# Mutating a nanobody against an MPN domain protein

The target is an MPN domain-containing protein from a bacterium of the FCB group. The site combines helical surface, nearby strands and a loop rich in aromatic residues. The binder is a 120-residue nanobody. All structures and mutation effects here are computed predictions, not measurements.

Target sequence: MDTVEVDTAAWERIEVHALKDYPEECCGLLIQTAEGDAVVHPCENIQNKLHEQDPETHPRTPKTAYRMDDLQVARVLKETEDAGGRLSVIYHSHIDCDAYFSEEDQNAAQFFGEPAYPGVTYLVVSVVDRKIENRKAFAWSDATSQFEEVPLKLV

Starting nanobody: QVQLQESGGGLVQAGGSLRLSCAASGSIDDFTFLDWDRQAPGKQRELVATITTLSIIFYADSVKGRFTISRDNAKNTVYLQMNSLKPEDTAVYYCNAGLGFLPARSPNYWGQGTQVTVSS

Predicted starting complex, target first:
């Protein structure tokens, strides 16, 4: 698995977002434009709305789960396609625990046993006691048929 | 409000081909996905194929290699090319579309369906 590079300014935007939303999980998208620029798109975590509307179906709160707002995602993906860019990273934060890729994260990243978004890296940011504790990147491994941790480098 | 209309169904002999169309009354660019589903008599509805924004495509195992989904954004239409048809492909085919980040998606719009009948 090759090292995943994330632009330093993009990472700083992700940090700010994760700290702002603490103690709720943040989530969003990182786009590489056709010009080579990295653009961070913070998304609303609608998990609170889902939990409040139907706690039986959605028992987890945004302190332990996330779901990106559908309209925000749709607009970002459409703009990305129209401009010839690509989705490079999907990120979310973990609250008061380590950066890991849970079974739920694995399920949310796959469709019919394949990556839902081929070539996309998942970035998990650990926020503990209102401070960034760690960050880890996960990419699809054909060898194991699941997402596996990969080295991350800021550039 | 976007409406979806399927067309292209009909009667075909086994081994034959059909192309289904799903025409939208508005822009399909506003959806993150479009699915083709089918329902045979007495069976539950099943997913056949999905195409998403960024042109990510998935097929059910039963049709992989025989069916091809594609889209034409300028015509607001999604197609299902069905080749090497078998009697077990006989069903009403529906398109649906909506929003969501795969796999957790929310179909908001459904077509009325088009009948495909494959004779042996």
């Amino acid at each position: 698995m090759d090292t995943v590079e994330v632009d330093t300014a993009a990472w700083e935007r992700i940090e700010v977002h994760a700290l702002k939303d603490y103690p709720e999980e943040c989530c969003g998208l990182l786009i590489q434009t056709a010009e080579g620029d990295a653009v961070v798109h913070p998304c609303e975590n609608i998990q609170n709305k889902l939990h409040e509307q139907d706690p039986e179906t959605h028992p987890r709160t945004p302190k332990t789960a996330y779901r990106m707002d559908d309209l925000q995602v749709a607009r970002v993906l459409k703009e990305t396609e129209d401009a010839g860019g690509r989705l490079s990273v999907i990120y979310h934060s973990h609250i008061d625990c380590d950066a890991y890729f849970s079974e739920e994260d694995q399920n949310a990243a796959q469709f019919f046993g394949e990556p839902a978004y081929p070539g996309v890296t998942y970035l998990v940011v650990s926020v503990v006691d209102r401070k960034i504790e760690n960050r880890k990147a996960f990419a699809w491994s054909d060898a194991t048929s699941q997402f596996e941790e990969v080295p991350l480098k800021l550039v | 409000q976007v409406q979806l209309q399927e067309s292209g169904g009909g009667l075909v002999q086994a081994g034959g081909s059909l192309r289904l169309s799903c025409a939208a009354s508005g822009s399909i660019d506003d959806f993150t996905f479009l699915d083709w589903d089918r329902q045979a008599p007495g069976k539950q509805r099943e997913l056949v194929a999905t195409i998403t924004t960024l042109s990510i495509i998935f097929y059910a195992d039963s049709v992989k290699g025989r069916f091809t989904i594609s889209r034409d954004n300028a015509k607001n239409t999604v197609y299902l090319q069905m080749n090497s048809l078998k009697p077990e492909d006989t069903a009403v085919y529906y398109c649906n579309a909506g929003l969501g980040f795969l796999p957790a998606r929310s179909p908001n719009y459904w077509g009325q369906g088009t009948q495909v009948t494959v004779s042996s």

Numbering runs sequentially along each chain, rather than following an antibody scheme. Mutations are always in the binder. Each mutant is made from and compared with the baseline, the best design so far.

## L102S

In CDR3, L102 rests against target F111 and Y117, and its backbone hydrogen-bonds to Y117. Does L102S raise, lower or preserve predicted binding?

It lowers it sharply, leaving no reliable pose. Serine keeps the backbone groups but is probably too small and polar to cover those rings.

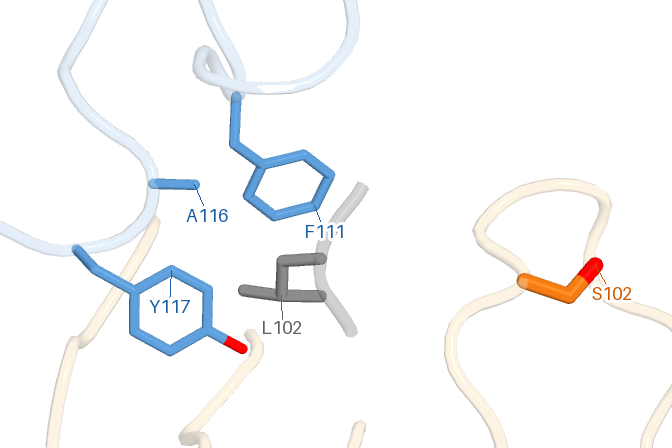
L102S, overlaid on the earlier pose near target F111, A116 and Y117, with the old side chain gray, the new one orange and target residues blue. Throughout, dashed lines are the polar contacts of just the one model drawn; the text goes by what most predictions agree on, which may be fewer bonds.

## P103L

Neighboring P103 touches target A108 and F111. Does P103L retain, exceed or fall short of the baseline's modelled binding?

It falls far short, and cannot be placed with confidence. Leucine is also nonpolar, so proline's compact shape or its restraint on the loop may be what matters.

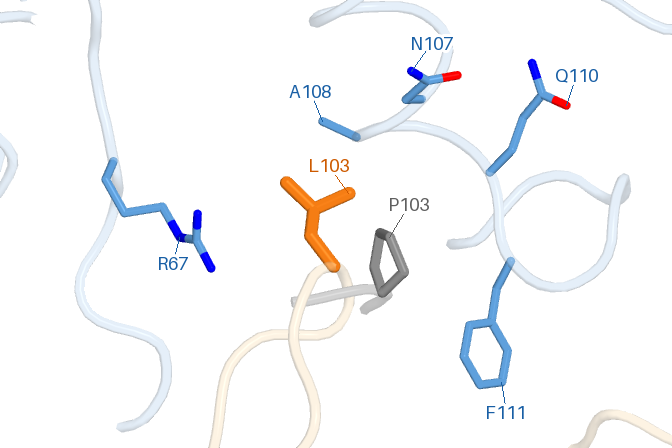
P103L near target R67, A108 and F111.

## T32I

T32, in CDR1, lies against target A74. Is T32I predicted to outperform the baseline?

No, it does much worse, with no dependable pose. There may be too little room against this helix for a larger side chain.

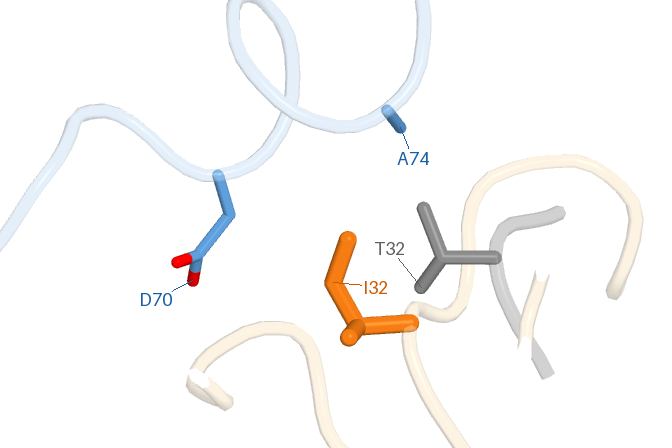
T32I near target D70 and A74.

## T53I

In CDR2, T53 contacts target L77. What does T53I do to predicted affinity?

It raises it greatly, and this mutant becomes the baseline. I53 touches both L77 and K78, probably burying more nonpolar surface.

The surroundings shift too. Binder D30 gains a salt bridge to target K78, and binder L54 reaches target L87. The gain comes despite binder L54 and R71 losing their contacts with target E81, and binder D29 approaching the like-charged target D82.

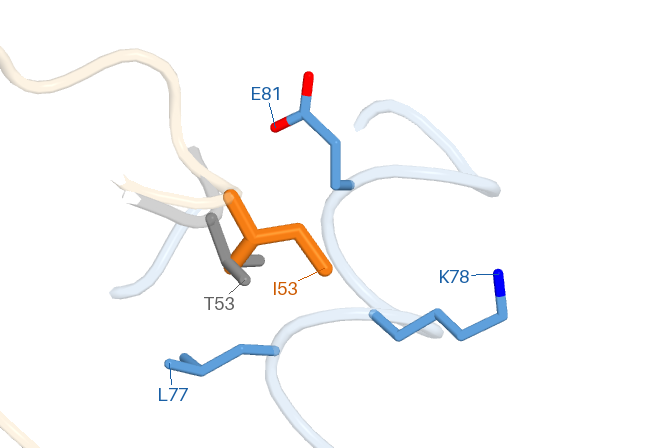
T53I near target L77, K78 and E81.

## F58V

F58, also in CDR2, lies along the target loop at F111, F112, E114, P115 and A116. Does F58V reduce predicted binding?

Yes, severely, and no convincing pose remains. Short, branched valine probably cannot span the surface that the flat ring covers.

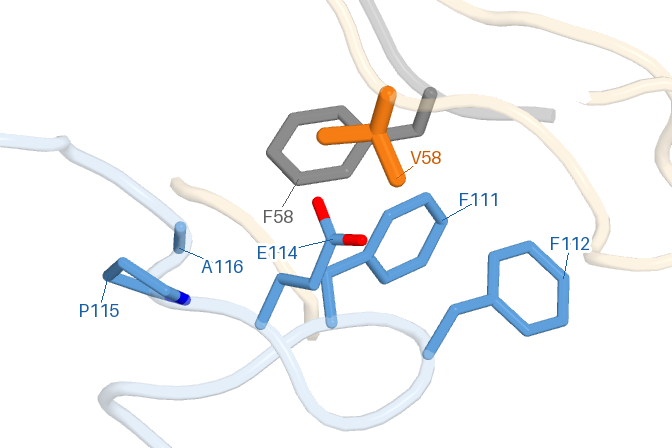
F58V near target F111, F112 and E114.

## R105N

R105, in CDR3, leans on target F111. Is R105N expected to strengthen, weaken or preserve binding?

It weakens it greatly, leaving the pose uncertain. Arginine's long chain and flat, charged tip can lie against an aromatic ring, and asparagine may lack the reach.

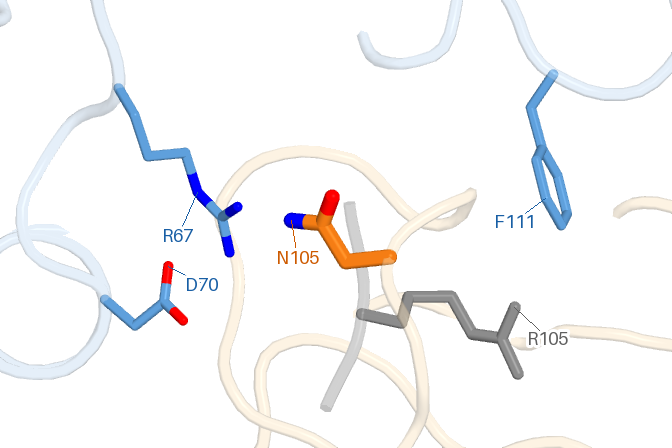
R105N near target R67, D70 and F111.

## F58L

The baseline still has F58 against the target's F111–A116 loop. Does F58L match, exceed or fall short of its predicted binding?

It falls far short, again without a reliable pose. Leucine is larger than valine and still hydrophobic, which suggests that this position needs a particular shape.

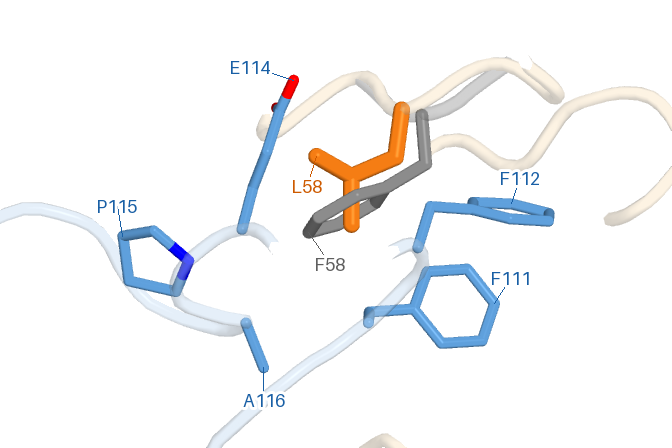
F58L near target F111, F112 and A116.

## F101L

F101, in CDR3, sits in a hydrophobic pocket formed by target L29, M68, V73, L77, L87, I90 and Y117. Does F101L beat the baseline in modelled binding?

Yes, and it becomes the new baseline. L101 keeps M68, V73, I90 and Y117. A shorter contact list does not itself explain the gain, though leucine may fit the pocket with less crowding.

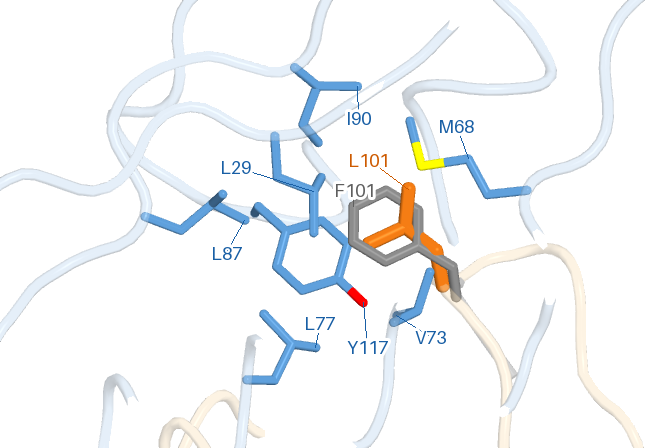
F101L among target M68, V73, I90 and Y117.

## F58H

Here the F58 ring, lying along target F111, F112 and E114–A116, becomes histidine. What happens to computed affinity with F58H?

It rises, and the mutation is kept. H58 holds the ring's contacts except P115, and hydrogen-bonds to E114 and the backbone of A116. Binder A60 now touches target F112, while the salt bridge from binder D30 to target K78 is lost.

Together with valine and leucine, this suggests that the position needs a flat ring, ideally one that can also bond to the loop's polar groups.

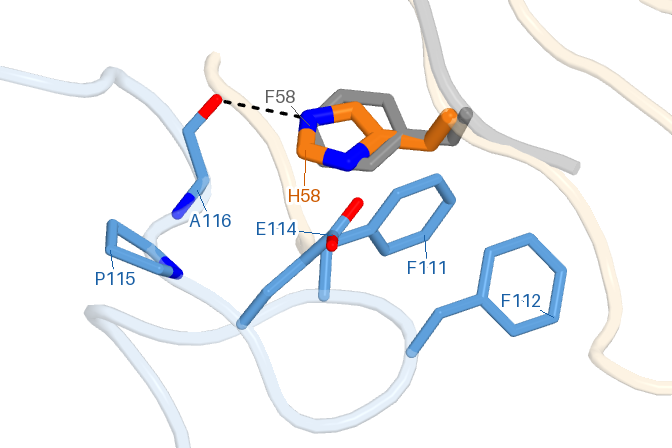
F58H near target F111, F112, E114 and A116.

## D29S

In CDR1, D29 forms a salt bridge with target K78 but is also close to acidic target D82. Does D29S reduce predicted binding?

Yes, so D29 stays. S29 only grazes K78, although binder D30 picks up a bridge to it. Binder L101 loses target L29, and binder S106 loses a hydrogen bond to target R67. The attraction of D29 to K78 plausibly outweighs its repulsion from D82.

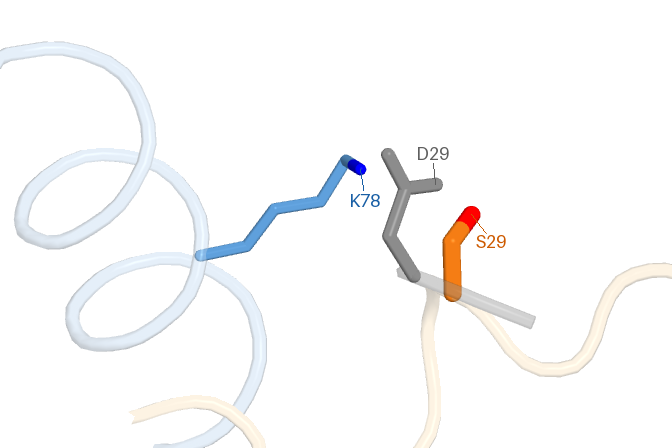
D29S near target K78.

## L54I

L54, in CDR2, contacts target L87 and Y117. Does L54I raise, lower or preserve modelled binding?

It roughly preserves it, and the baseline keeps L54. I54 holds both contacts and adds L77, so this patch seems to accept either isomer.

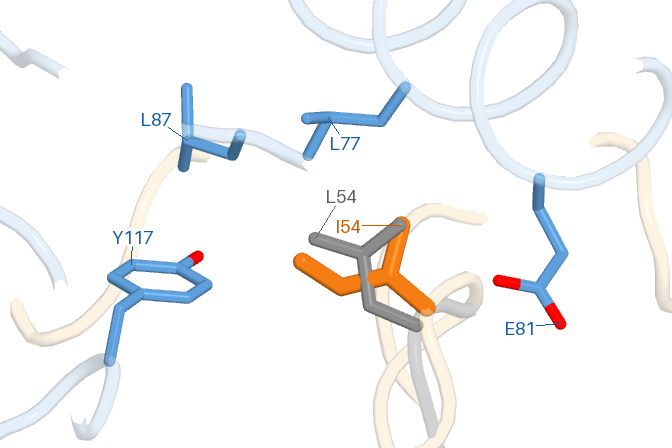
L54I near target L77, L87 and Y117.

## A104Y and P107I

Both positions are in CDR3. A104 touches target R67, while P107 has no consistent target contact. Does the double mutant retain, exceed or fall short of the baseline's predicted binding?

It exceeds it, and both mutations carry forward. Y104 touches R67 and A108, while I107 still has no consistent partner. Binder T32 loses target V73, and binder S106 loses its bond to R67.

The tyrosine may add useful surface, but replacing proline could also reshape the loop. Neither is tested alone, so neither can be given the credit.

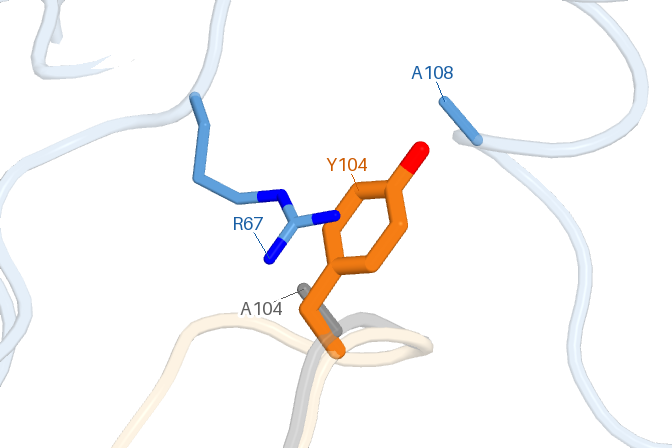
A104Y near target R67 and A108.

## T32I and S106L

T32 rests on target A74, and S106, in CDR3, hydrogen-bonds to target D70. Is T32I with S106L predicted to outperform the baseline?

No, it does far worse. I32 touches V73 and A74, but L106 merely brushes D70, and binder L101 loses target L29. Trading a hydroxyl for hydrocarbon beside an aspartate is likely costly. However, T32I alone fares badly in the starting design, so the effect of S106L remains unclear.

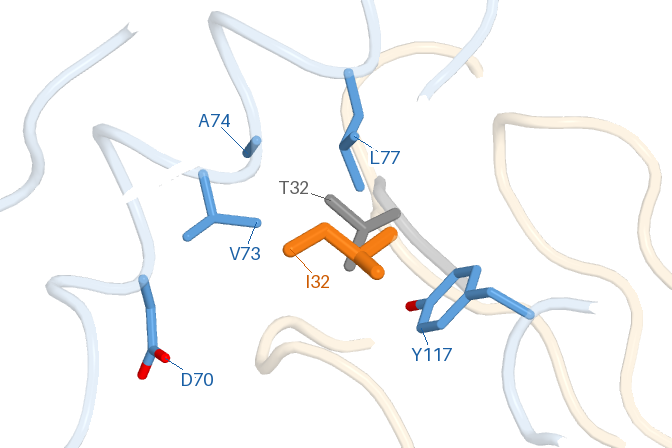
T32I near target D70, V73 and A74.

## G100A

G100, in CDR3, makes only glancing contact with target D70, V73 and Y117. What does G100A do to predicted affinity?

It lowers it steeply. A100 just skims R67 and D70, and neighboring L101 loses target L29, M68 and I90. Glycine probably permits the close approach or backbone bend that seats L101 in its pocket.

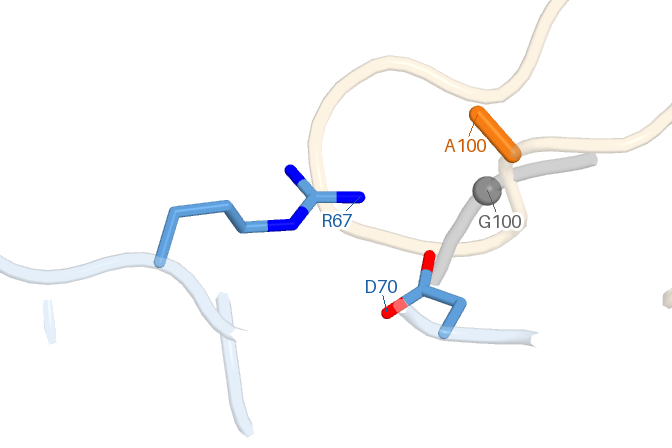
G100A near target R67 and D70, with the old binder overlaid on the new pose.

## I57L

I57, in CDR2, scarcely reaches target E114. Is I57L expected to reduce binding?

No, it holds about level, and the baseline keeps I57. L57 is just as peripheral, which probably explains why the swap matters so little.

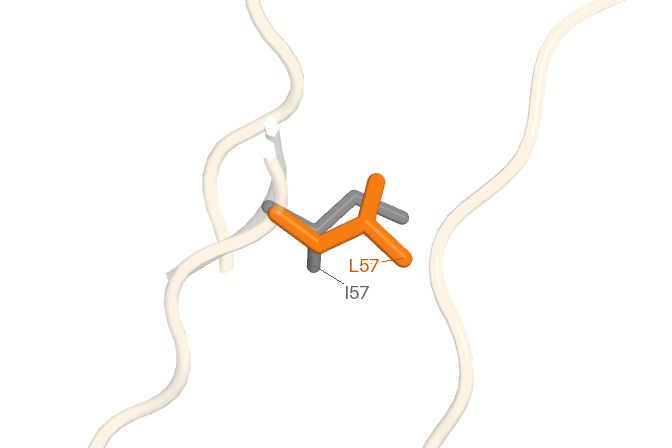
I57L, with no target residue close enough to draw.

## The resulting design

The best design carries T53I, F58H, F101L, A104Y and P107I. It is predicted to bind far better than the starting nanobody, with a confidently modelled interface.

Final sequence: QVQLQESGGGLVQAGGSLRLSCAASGSIDDFTFLDWDRQAPGKQRELVATITILSIIHYADSVKGRFTISRDNAKNTVYLQMNSLKPEDTAVYYCNAGLGLLPYRSINYWGQGTQVTVSS

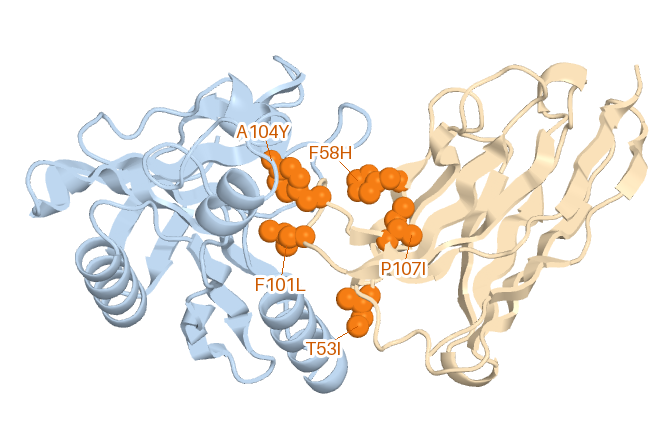
The final complex, with the target pale blue, the binder pale orange and the side chains that differ from the start as orange spheres.

## What this target wants

The predictions favor a CDR3 that seats leucine at 101 in the pocket around target M68, V73, I90 and Y117, with glycine before it. Binder L102, P103 and R105 should stay against target F111. Y104 and I107 are supported only as a pair.

In CDR2, they favor isoleucine at 53 against target L77 and K78, and leucine or isoleucine at 54 against target L87 and Y117. Position 58 does best with histidine, whose ring both covers the F111–A116 loop and hydrogen-bonds to it. In CDR1, aspartate at 29 is preferred opposite target K78.

The changes to avoid are smaller polar residues at 102 or 105, leucine at 103, valine or leucine at 58, and added bulk at 32 or 100. Keeping S106 beside target D70 is the cautious choice. Extra hydrophobicity alone is not enough, since the predictions reward it only where the shape appears to fit.